The target is a sensor histidine kinase from Streptococcus.

Target sequence: MSVSLTYLSDILLTVDSSLDLDSLSPVTQSTLSMVLRELANNVIKHSKADSCQIRLSRNRGIILEFEDDGCGFKEVTGQELQSIRERLSLVDGDLEILSQSHPTIIRVHLKEGGKA

Starting antibody Fv, with heavy chain (HC) and light chain (LC) each numbered sequentially: VH: EVQLQESGPSLVKPSQTLSLTCSVTGDPSTSGLVSWIRKFPGNKLEYMGYIMRSGKTFYHPSLKSRISITRDTSKNQYYLQLNSVTTEDTATYYCARIPYDYWGQGTSVTVSS VL: DIVLTQSPATLSVTPGDSVSLSCRASQSVGNDLHWYQQKSHESPRLLIKYASTLMSGIPSRFSGSGSGTDFTLSINSVETEDFGMYFCQQTDDRPSTFGGGTKLEIK

In silico complex, binder last:
């Protein structure tokens, strides 16, 4: 498992990955990159948290879990999450909001093997 | 397939420390967030606090001086410690995971001399 | 702390009746309001999340409505298995809080 740390406008972002991202199909890599970028943008715009965590793992496909300790995503549900959902539909993936705020927890699931 | 189970003493004397364990089994890909909730006699529910996967905690302000929530990620266990208990801490204690659809069976704790 | 007031405290009905349970919040909680059922000697069971989203495996006779401060859980044609306690919970602001509950009992 590898751990990455970075700062997004004074918010500490931790990315934990048990995946070798370079071994994934190009469609899966592109999808994960887009999802990560959109989640990071939402953290910058809307979260009042000091830190957040993204975890990537494999369990019946690829699972991305996002977690922060702030106000969350409730003001940004419709349009901003829509682009993520539209991209996920191309790979038969889905996005579930497990908790909207205090804390915010989002899970993304993608089927492995490039159903594109 | 996620299962939670609380364990610990059913009787604790006033001024002692209540220590409970929540054991989680099943799908390890879920978040590590565990919440502790208690139900008093008379059917009143109180959200006690939680611990995030990052290790950060939130505690109910009325309990903040007495409560500690910790975990051992290698055992997938979560711990509640409540210091200086009184008879008012008599309750059924639950652990639960987000999205709140996985609850343990609850453990009844009586605080009595 | 956000206070949730559930009414009535007790609701006595005959199987087949349709009922509505009220939960009112002391300030707006948006749609961050959830409904639970708890039968004797069981753990709480999540019925409705975010005011109106029915959980998988919950019978369609259950529905939720409302936003802001006023919320309703509806049960169309109560069955004998539905008797028990019902709680609302808000997760809009910390600490999360529960209502005092409504007991649904057989008349």
């Amino acid at each position: 498992m590898s751990v990455s740390l970075t700062y997004l406008s004074d918010i500490l972002l931790t990315v934990d990955s048990s995946l070798d991202l370079d071994s994934l199909s190009p469609v899966t890599q592109s999808t994960l990159s887009m999802v990560l970028r959109e989640l990071a943008n939402n953290v910058i715009k809307h979260s009042k948290a000091d830190s957040c965590q993204i975890r990537l793992s494999r369990n019946r496909g690829i699972i991305l879990e996002f977690e922060d300790d702030g106000c969350g995503f409730k003001e940004v549900t419709g349009q901003e999450l829509q682009s993520i959902r539209e991209r996920l539909s191309l790979v038969d993936g889905d996005l579930e909001i497990l908790s909207q705020s205090h804390p915010t927890i989002i899970r993304v699931h993608l089927k492995e093997g490039g159903k594109a | 397939e996620v299962q939670l189970q609380e364990s610990g003493p059913s009787l604790v004397k006033p001024s002692q420390t209540l220590s409970l364990t929540c054991s989680v089994t099943g799908d390890p890909s879920t978040s590590g967030l565990v919440s502790w909730i208690r139900k008093f006699p008379g059917n009143k529910l109180e959200y006690m606090g939680y611990i995030m996967r990052s290790g950060k905690t939130f505690y109910h302000p009325s309990l903040k001086s007495r409560i500690s929530i910790t975990r051992d990620t290698s055992k997938n266990q979560y711990y509640l410690q409540l210091n200086s208990v009184t008879t008012e801490d008599t309750a059924t204690y639950y652990c639960a995971r987000i999205p709140y659809d996985y609850w343990g069976q609850g453990t009844s704790v009586t605080v009595s001399s | 702390d956000i206070v949730l007031t559930q009414s009535p405290a007790t609701l006595s009905v005959t199987p087949g009746d349709s009922v509505s349970l009220s939960c009112r919040a002391s300030q707006s909680v948006g749609n961050d309001l959830h409904w639970y059922q708890q039968k004797s000697h069981e753990s709480p069971r999540l019925l409705i999340k975010y005011a109106s989203t029915l959980m998988s495996g919950i019978p369609s006779r259950f529905s939720g409505s409302g936003s802001g401060t006023d919320f309703t859980l509806s049960i169309n044609s109560v069955e004998t298995e539905d008797f028990g306690m019902y709680f609302c919970q808000q997760t809009d602001d910390r600490p999360s809080t529960f209502g005092g509950g409504t007991k649904l009992e057989i008349k």

All structures and outcomes described here come from computational prediction of the binding interface, not from measurement.

HC S31Q+Y50Q comes out level with the starting design, which remains the reference. In CDR-H1, S31 makes a backbone hydrogen bond to target E65, whereas Q31 only grazes target R55 and E65. In CDR-H2, Y50 rests against target H102 and P103, and glutamine exchanges that packing for a hydrogen bond to the H102 backbone. Elsewhere, new packing on target E65 and E67 accompanies the loss of hydrogen bonds to target N59, so gains and losses may cancel.

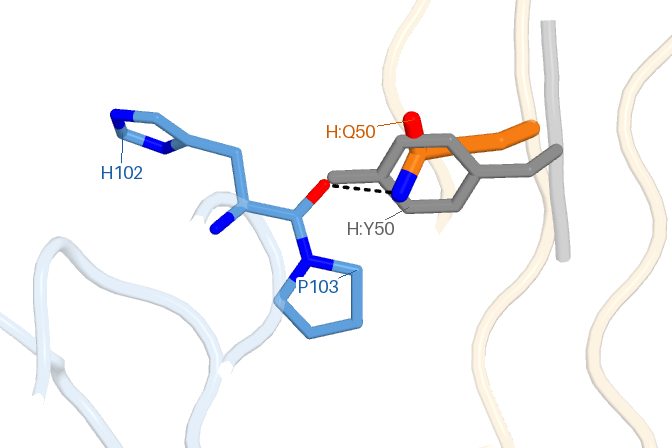
HC Y50Q beside target H102 and P103, with the old side chain in gray, the new one in orange and target residues in blue. Only one of the repeated predictions is pictured each time, with dashes for its possible hydrogen bonds; only those that persist from model to model count as bonds in the text.

HC I98H, in CDR-H3, also leaves the prediction about where it was and is not kept. Isoleucine lies against target L98 and S99, while the more polar histidine retains only S99. HC M52 also loses its contact with target D69, and HC R53 its backbone hydrogen bond to target E67. The contacts do not explain why these losses cost so little.

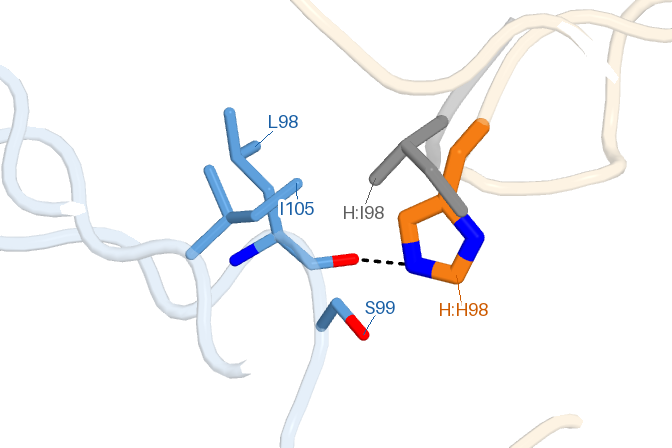
HC I98H with target L98, S99 and I105.

HC R53V+Y100W comes out ahead and becomes the reference. In CDR-H2, R53 holds its positive charge close to that of target R55. Valine preserves the packing against R55 and the backbone hydrogen bond to target E67 while removing the charge. Position 100, in CDR-H3, has no consistent contact with the target as either tyrosine or tryptophan. Relief of repulsion is a plausible explanation, although the two mutations are not separated and the tryptophan could act indirectly.

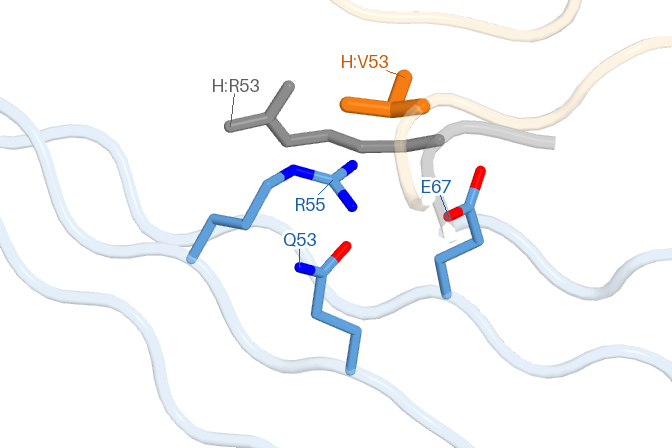
HC R53V with target Q53, R55 and E67.

HC S54T + LC D32H falls far behind in the prediction. In the reference, S54 of CDR-H2 makes a backbone hydrogen bond to target E67, and D32 of CDR-L1 forms a salt bridge with target K74 and a hydrogen bond with target Q100. The mutant cannot be placed reliably on the target, so there are no new contacts to interpret, and this result alone cannot assign the loss to either mutation.

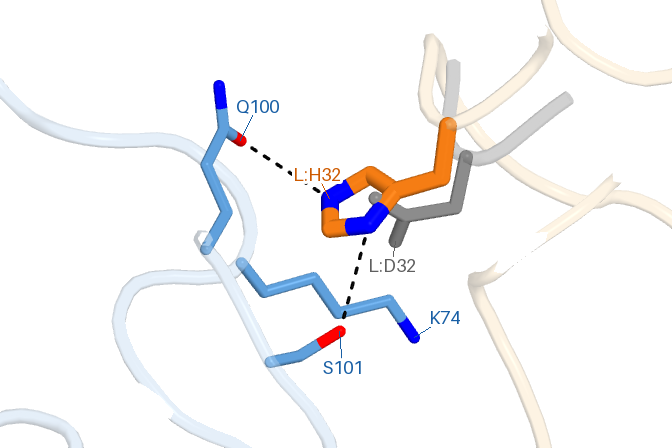
LC D32H with target K74, Q100 and S101.

With HC M52N + LC D93T, the prediction is again far behind the reference. M52, in CDR-H2, spreads over target E67, D69 and P103, whereas D93, in CDR-L3, only brushes target H102. Replacing a long, flexible, nonpolar side chain with a short amide could remove useful packing. That remains a conjecture, since the mutations come together and the mutant has no dependable binding geometry.

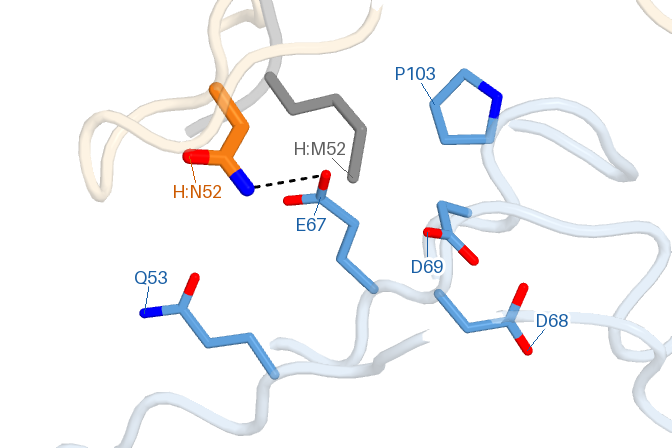
HC M52N with target Q53, E67, D68, D69 and P103.

HC M52F alone comes out far behind. The ring contacts target D68 and D69 but gives up the methionine's packing against target E67 and P103. Its neighbours are disturbed too: HC Y50 leaves target P103, and HC V53 loses both its packing on target R55 and its backbone hydrogen bond to E67. In this setting, the rigid ring appears to unsettle CDR-H2 without finding enough contact to compensate.

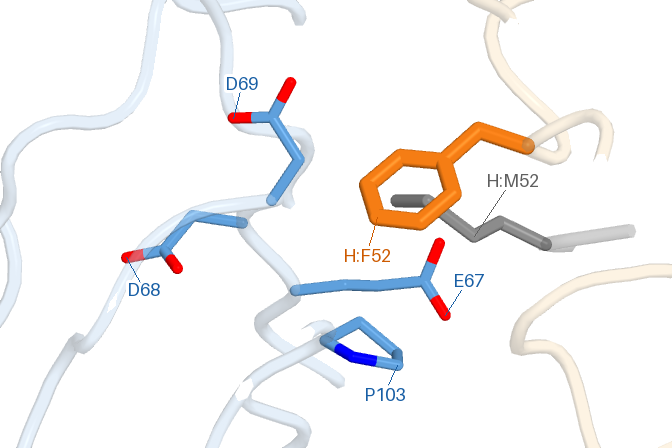
HC M52F with target E67, D68, D69 and P103.

HC F58H + LC Y50M trails the reference. F58, in CDR-H2, has no persistent target contact, and histidine there only just reaches target D69. In CDR-L2, Y50 both packs against target Q100 and hydrogen-bonds to its backbone. Methionine keeps the packing but has no hydroxyl to make the bond. This loss may contribute, as may the disappearance of the bond between HC S54 and target E67, but neither mutation is tested alone.

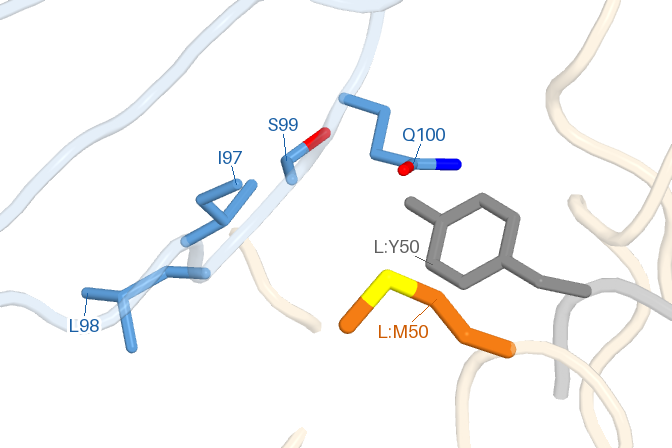
LC Y50M with target I97, L98, S99 and Q100.

LC D32H, taken by itself, comes out behind. The aspartate's salt bridge to target K74 and hydrogen bond to target Q100 give way to a glancing contact with target S101. Histidine is mostly neutral and cannot reproduce a carboxylate's attraction to lysine. With the antibody seated as it is here, the ring apparently finds no substitute partners.

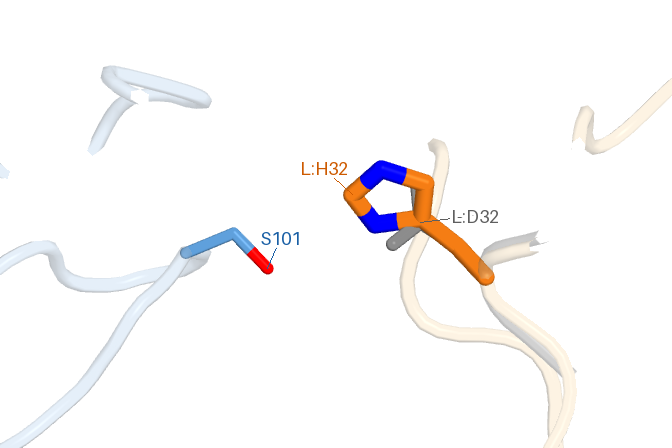
LC D32H near target S101, with the earlier binder superposed on the mutant's pose.

The single mutation HC S54T likewise puts the design behind. Threonine packs against target Q53, but the backbone hydrogen bonds to target E67 from both HC 54 and HC V53 are lost. Branching next to the main chain may shift the loop out of register, and new contacts from HC S31 and P99 evidently do not make up for it. Each half of HC S54T + LC D32H is thus unfavorable on this reference.

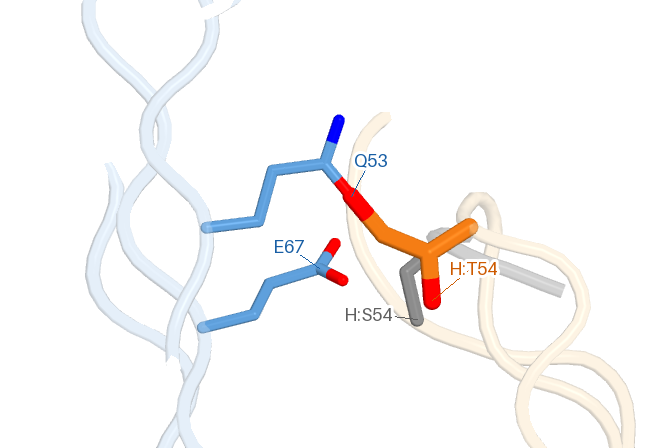
HC S54T with target Q53 and E67.

HC S54Q+I98M ties with the reference and is not carried forward. Q54 retains the backbone hydrogen bond to target E67, adds further hydrogen bonds to that residue and packs against target Q53. M98, meanwhile, loses the isoleucine's contact with target L98 and settles on nothing else. A gain at one site may offset a loss at the other, or the added bonds may do little more than replace bonds to water.

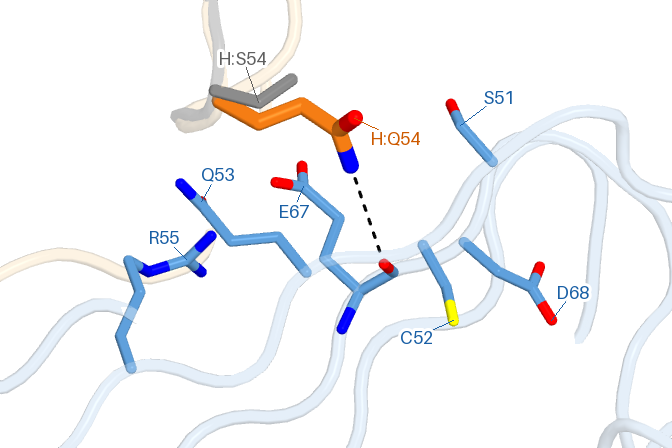
HC S54Q with target S51, C52, Q53, R55, E67 and D68.

HC M52F+I98H comes out ahead in the prediction and is adopted as the reference. The antibody shifts on the target. F52 now lies across target S51, C52, E67, D68 and D69, and H98 packs against target H102 where isoleucine met target L98. HC V53 loses its hold on target R55 and E67, but HC S31 and G32 take up hydrogen bonding to E67, and HC L33 gains contact with target H102.

Alone, M52F is strongly unfavorable, and I98H, tested on the starting design, is neutral. Together they seem to support a different seating, in which the phenylalanine has a broad surface to cover and the histidine has another ring to meet. Adding up the single results would miss this combination.

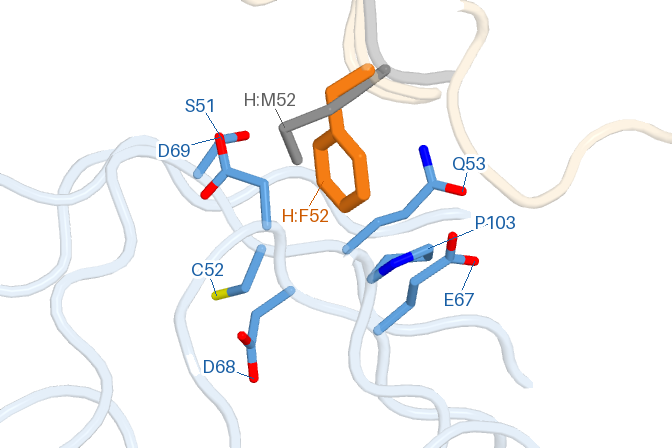
HC M52F with target S51, C52, Q53, E67, D68, D69 and P103, the earlier binder superposed on the mutant's pose.

HC H98A + LC D92Q lands behind the new reference. Alanine removes the ring that packs against target H102 and leaves only a faint contact with target P103. In CDR-L3, neutral glutamine gives up the salt bridge from D92 to target K74 and merely skims K74 and H102. Each mutation removes a well-matched interaction, so either or both could account for the decline.

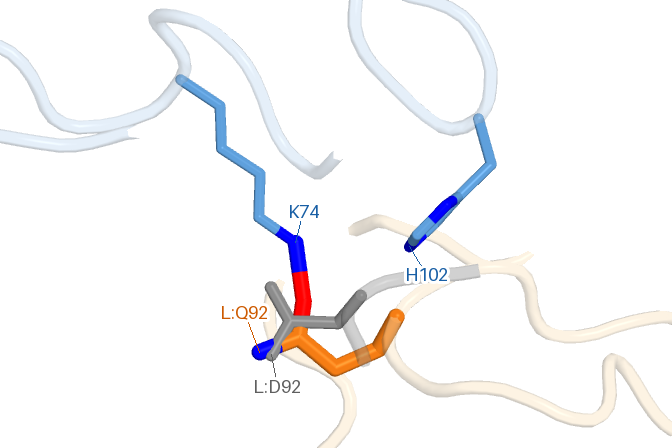
LC D92Q with target K74 and H102.

For HC V53I + LC R94F, the prediction drops far behind. In the reference, V53 rests against target Q53, while R94 of CDR-L3 forms salt bridges with target D50 and D69 and a hydrogen bond to the backbone of target K48. Phenylalanine can supply neither the charge nor the hydrogen bond, which makes it the likelier cause. The mutant yields no trustworthy arrangement of the complex, however, and the extra bulk of isoleucine may also matter.

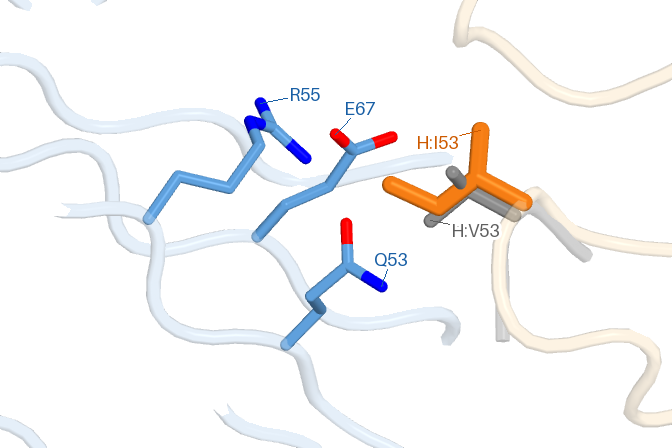
HC V53I with target Q53, R55 and E67, the mutant superposed on the earlier design's pose.

LC D32H, made on the present reference, comes out ahead and is kept. Since the shift, D32 no longer pairs with target K74 and only hydrogen-bonds to target S101. Histidine instead bonds to the backbone of target C71 and F73, packs against K74 and hydrogen-bonds to target Q100. HC S54 also gains contact with target T14. The reversal of the earlier result probably reflects the changed surroundings: position 32 now has no salt bridge to lose, and a ring that can both donate and accept hydrogen bonds has partners within reach.

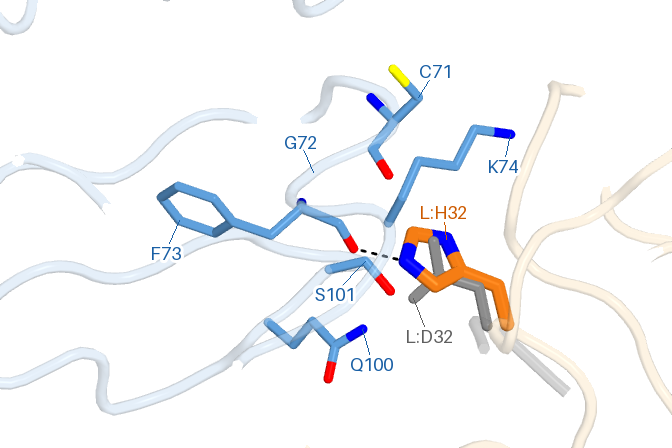
LC D32H with target C71, G72, F73, K74, Q100 and S101.

HC H98L comes out far behind this reference. Histidine packs against target H102, whereas leucine makes only marginal contact with H102 and P103. HC S54 and K56 also lose their packing on target T14 and L12, respectively, although Y50 in each chain gains a contact. In the shifted arrangement, position 98 appears to need the flat, polar ring more than it needs hydrophobic bulk.

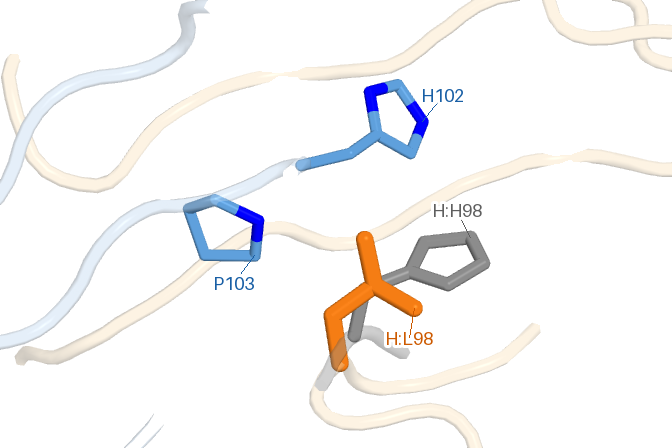
HC H98L with target H102 and P103.

The best design overall carries HC M52F+R53V+I98H+Y100W + LC D32H. It comes out far ahead of the starting antibody in the prediction, with a confidently modelled interface.

Final sequence: VH: EVQLQESGPSLVKPSQTLSLTCSVTGDPSTSGLVSWIRKFPGNKLEYMGYIFVSGKTFYHPSLKSRISITRDTSKNQYYLQLNSVTTEDTATYYCARHPWDYWGQGTSVTVSS VL: DIVLTQSPATLSVTPGDSVSLSCRASQSVGNHLHWYQQKSHESPRLLIKYASTLMSGIPSRFSGSGSGTDFTLSINSVETEDFGMYFCQQTDDRPSTFGGGTKLEIK

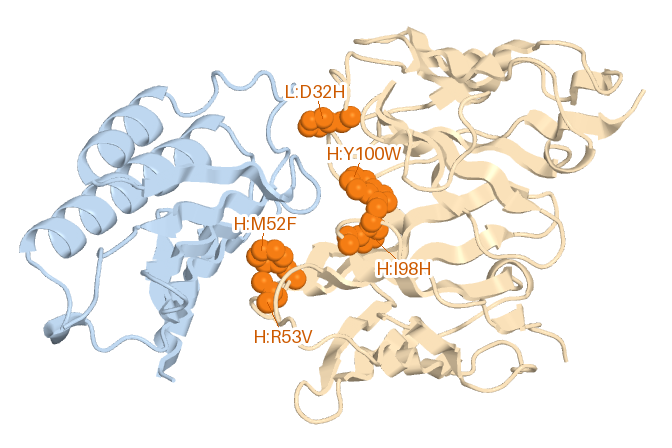
The whole final complex, with the target in pale blue, the binder in pale orange and the side chains that differ from the start as orange spheres.

Against this target, the predictions favor a pair of rings introduced together: phenylalanine at HC 52, covering target S51, C52 and E67 to D69, and histidine at HC 98, against target H102. HC L33, HC Y47 and LC T91 also pack around H102, while HC G32 and Y50 hydrogen-bond to target E67 and D69, respectively. A small, neutral valine suits HC 53, though its benefit is not separated from that of HC W100, and serine at HC 54 bonds to target S51.

On the light chain, the predictions favor complementary charges, with arginine at LC 94 facing target D50 and D69 and aspartate at LC 92 facing target K74. Hydrogen-bonding side chains suit the nearby target loops: LC N31 and Y50 at Q100 and S101, and, once the heavy-chain rings are in place, LC H32 at the backbone of C71 and F73.

The changes to avoid, on these predictions, are HC M52F without its partner, LC D32H while the aspartate still holds a salt bridge, threonine at HC 54 in the original seating, and leucine at HC 98 in the shifted one. Double mutants that remove the charge at LC 92 or 94, or the hydroxyl at LC 50, also fall behind, so those groups are best preserved.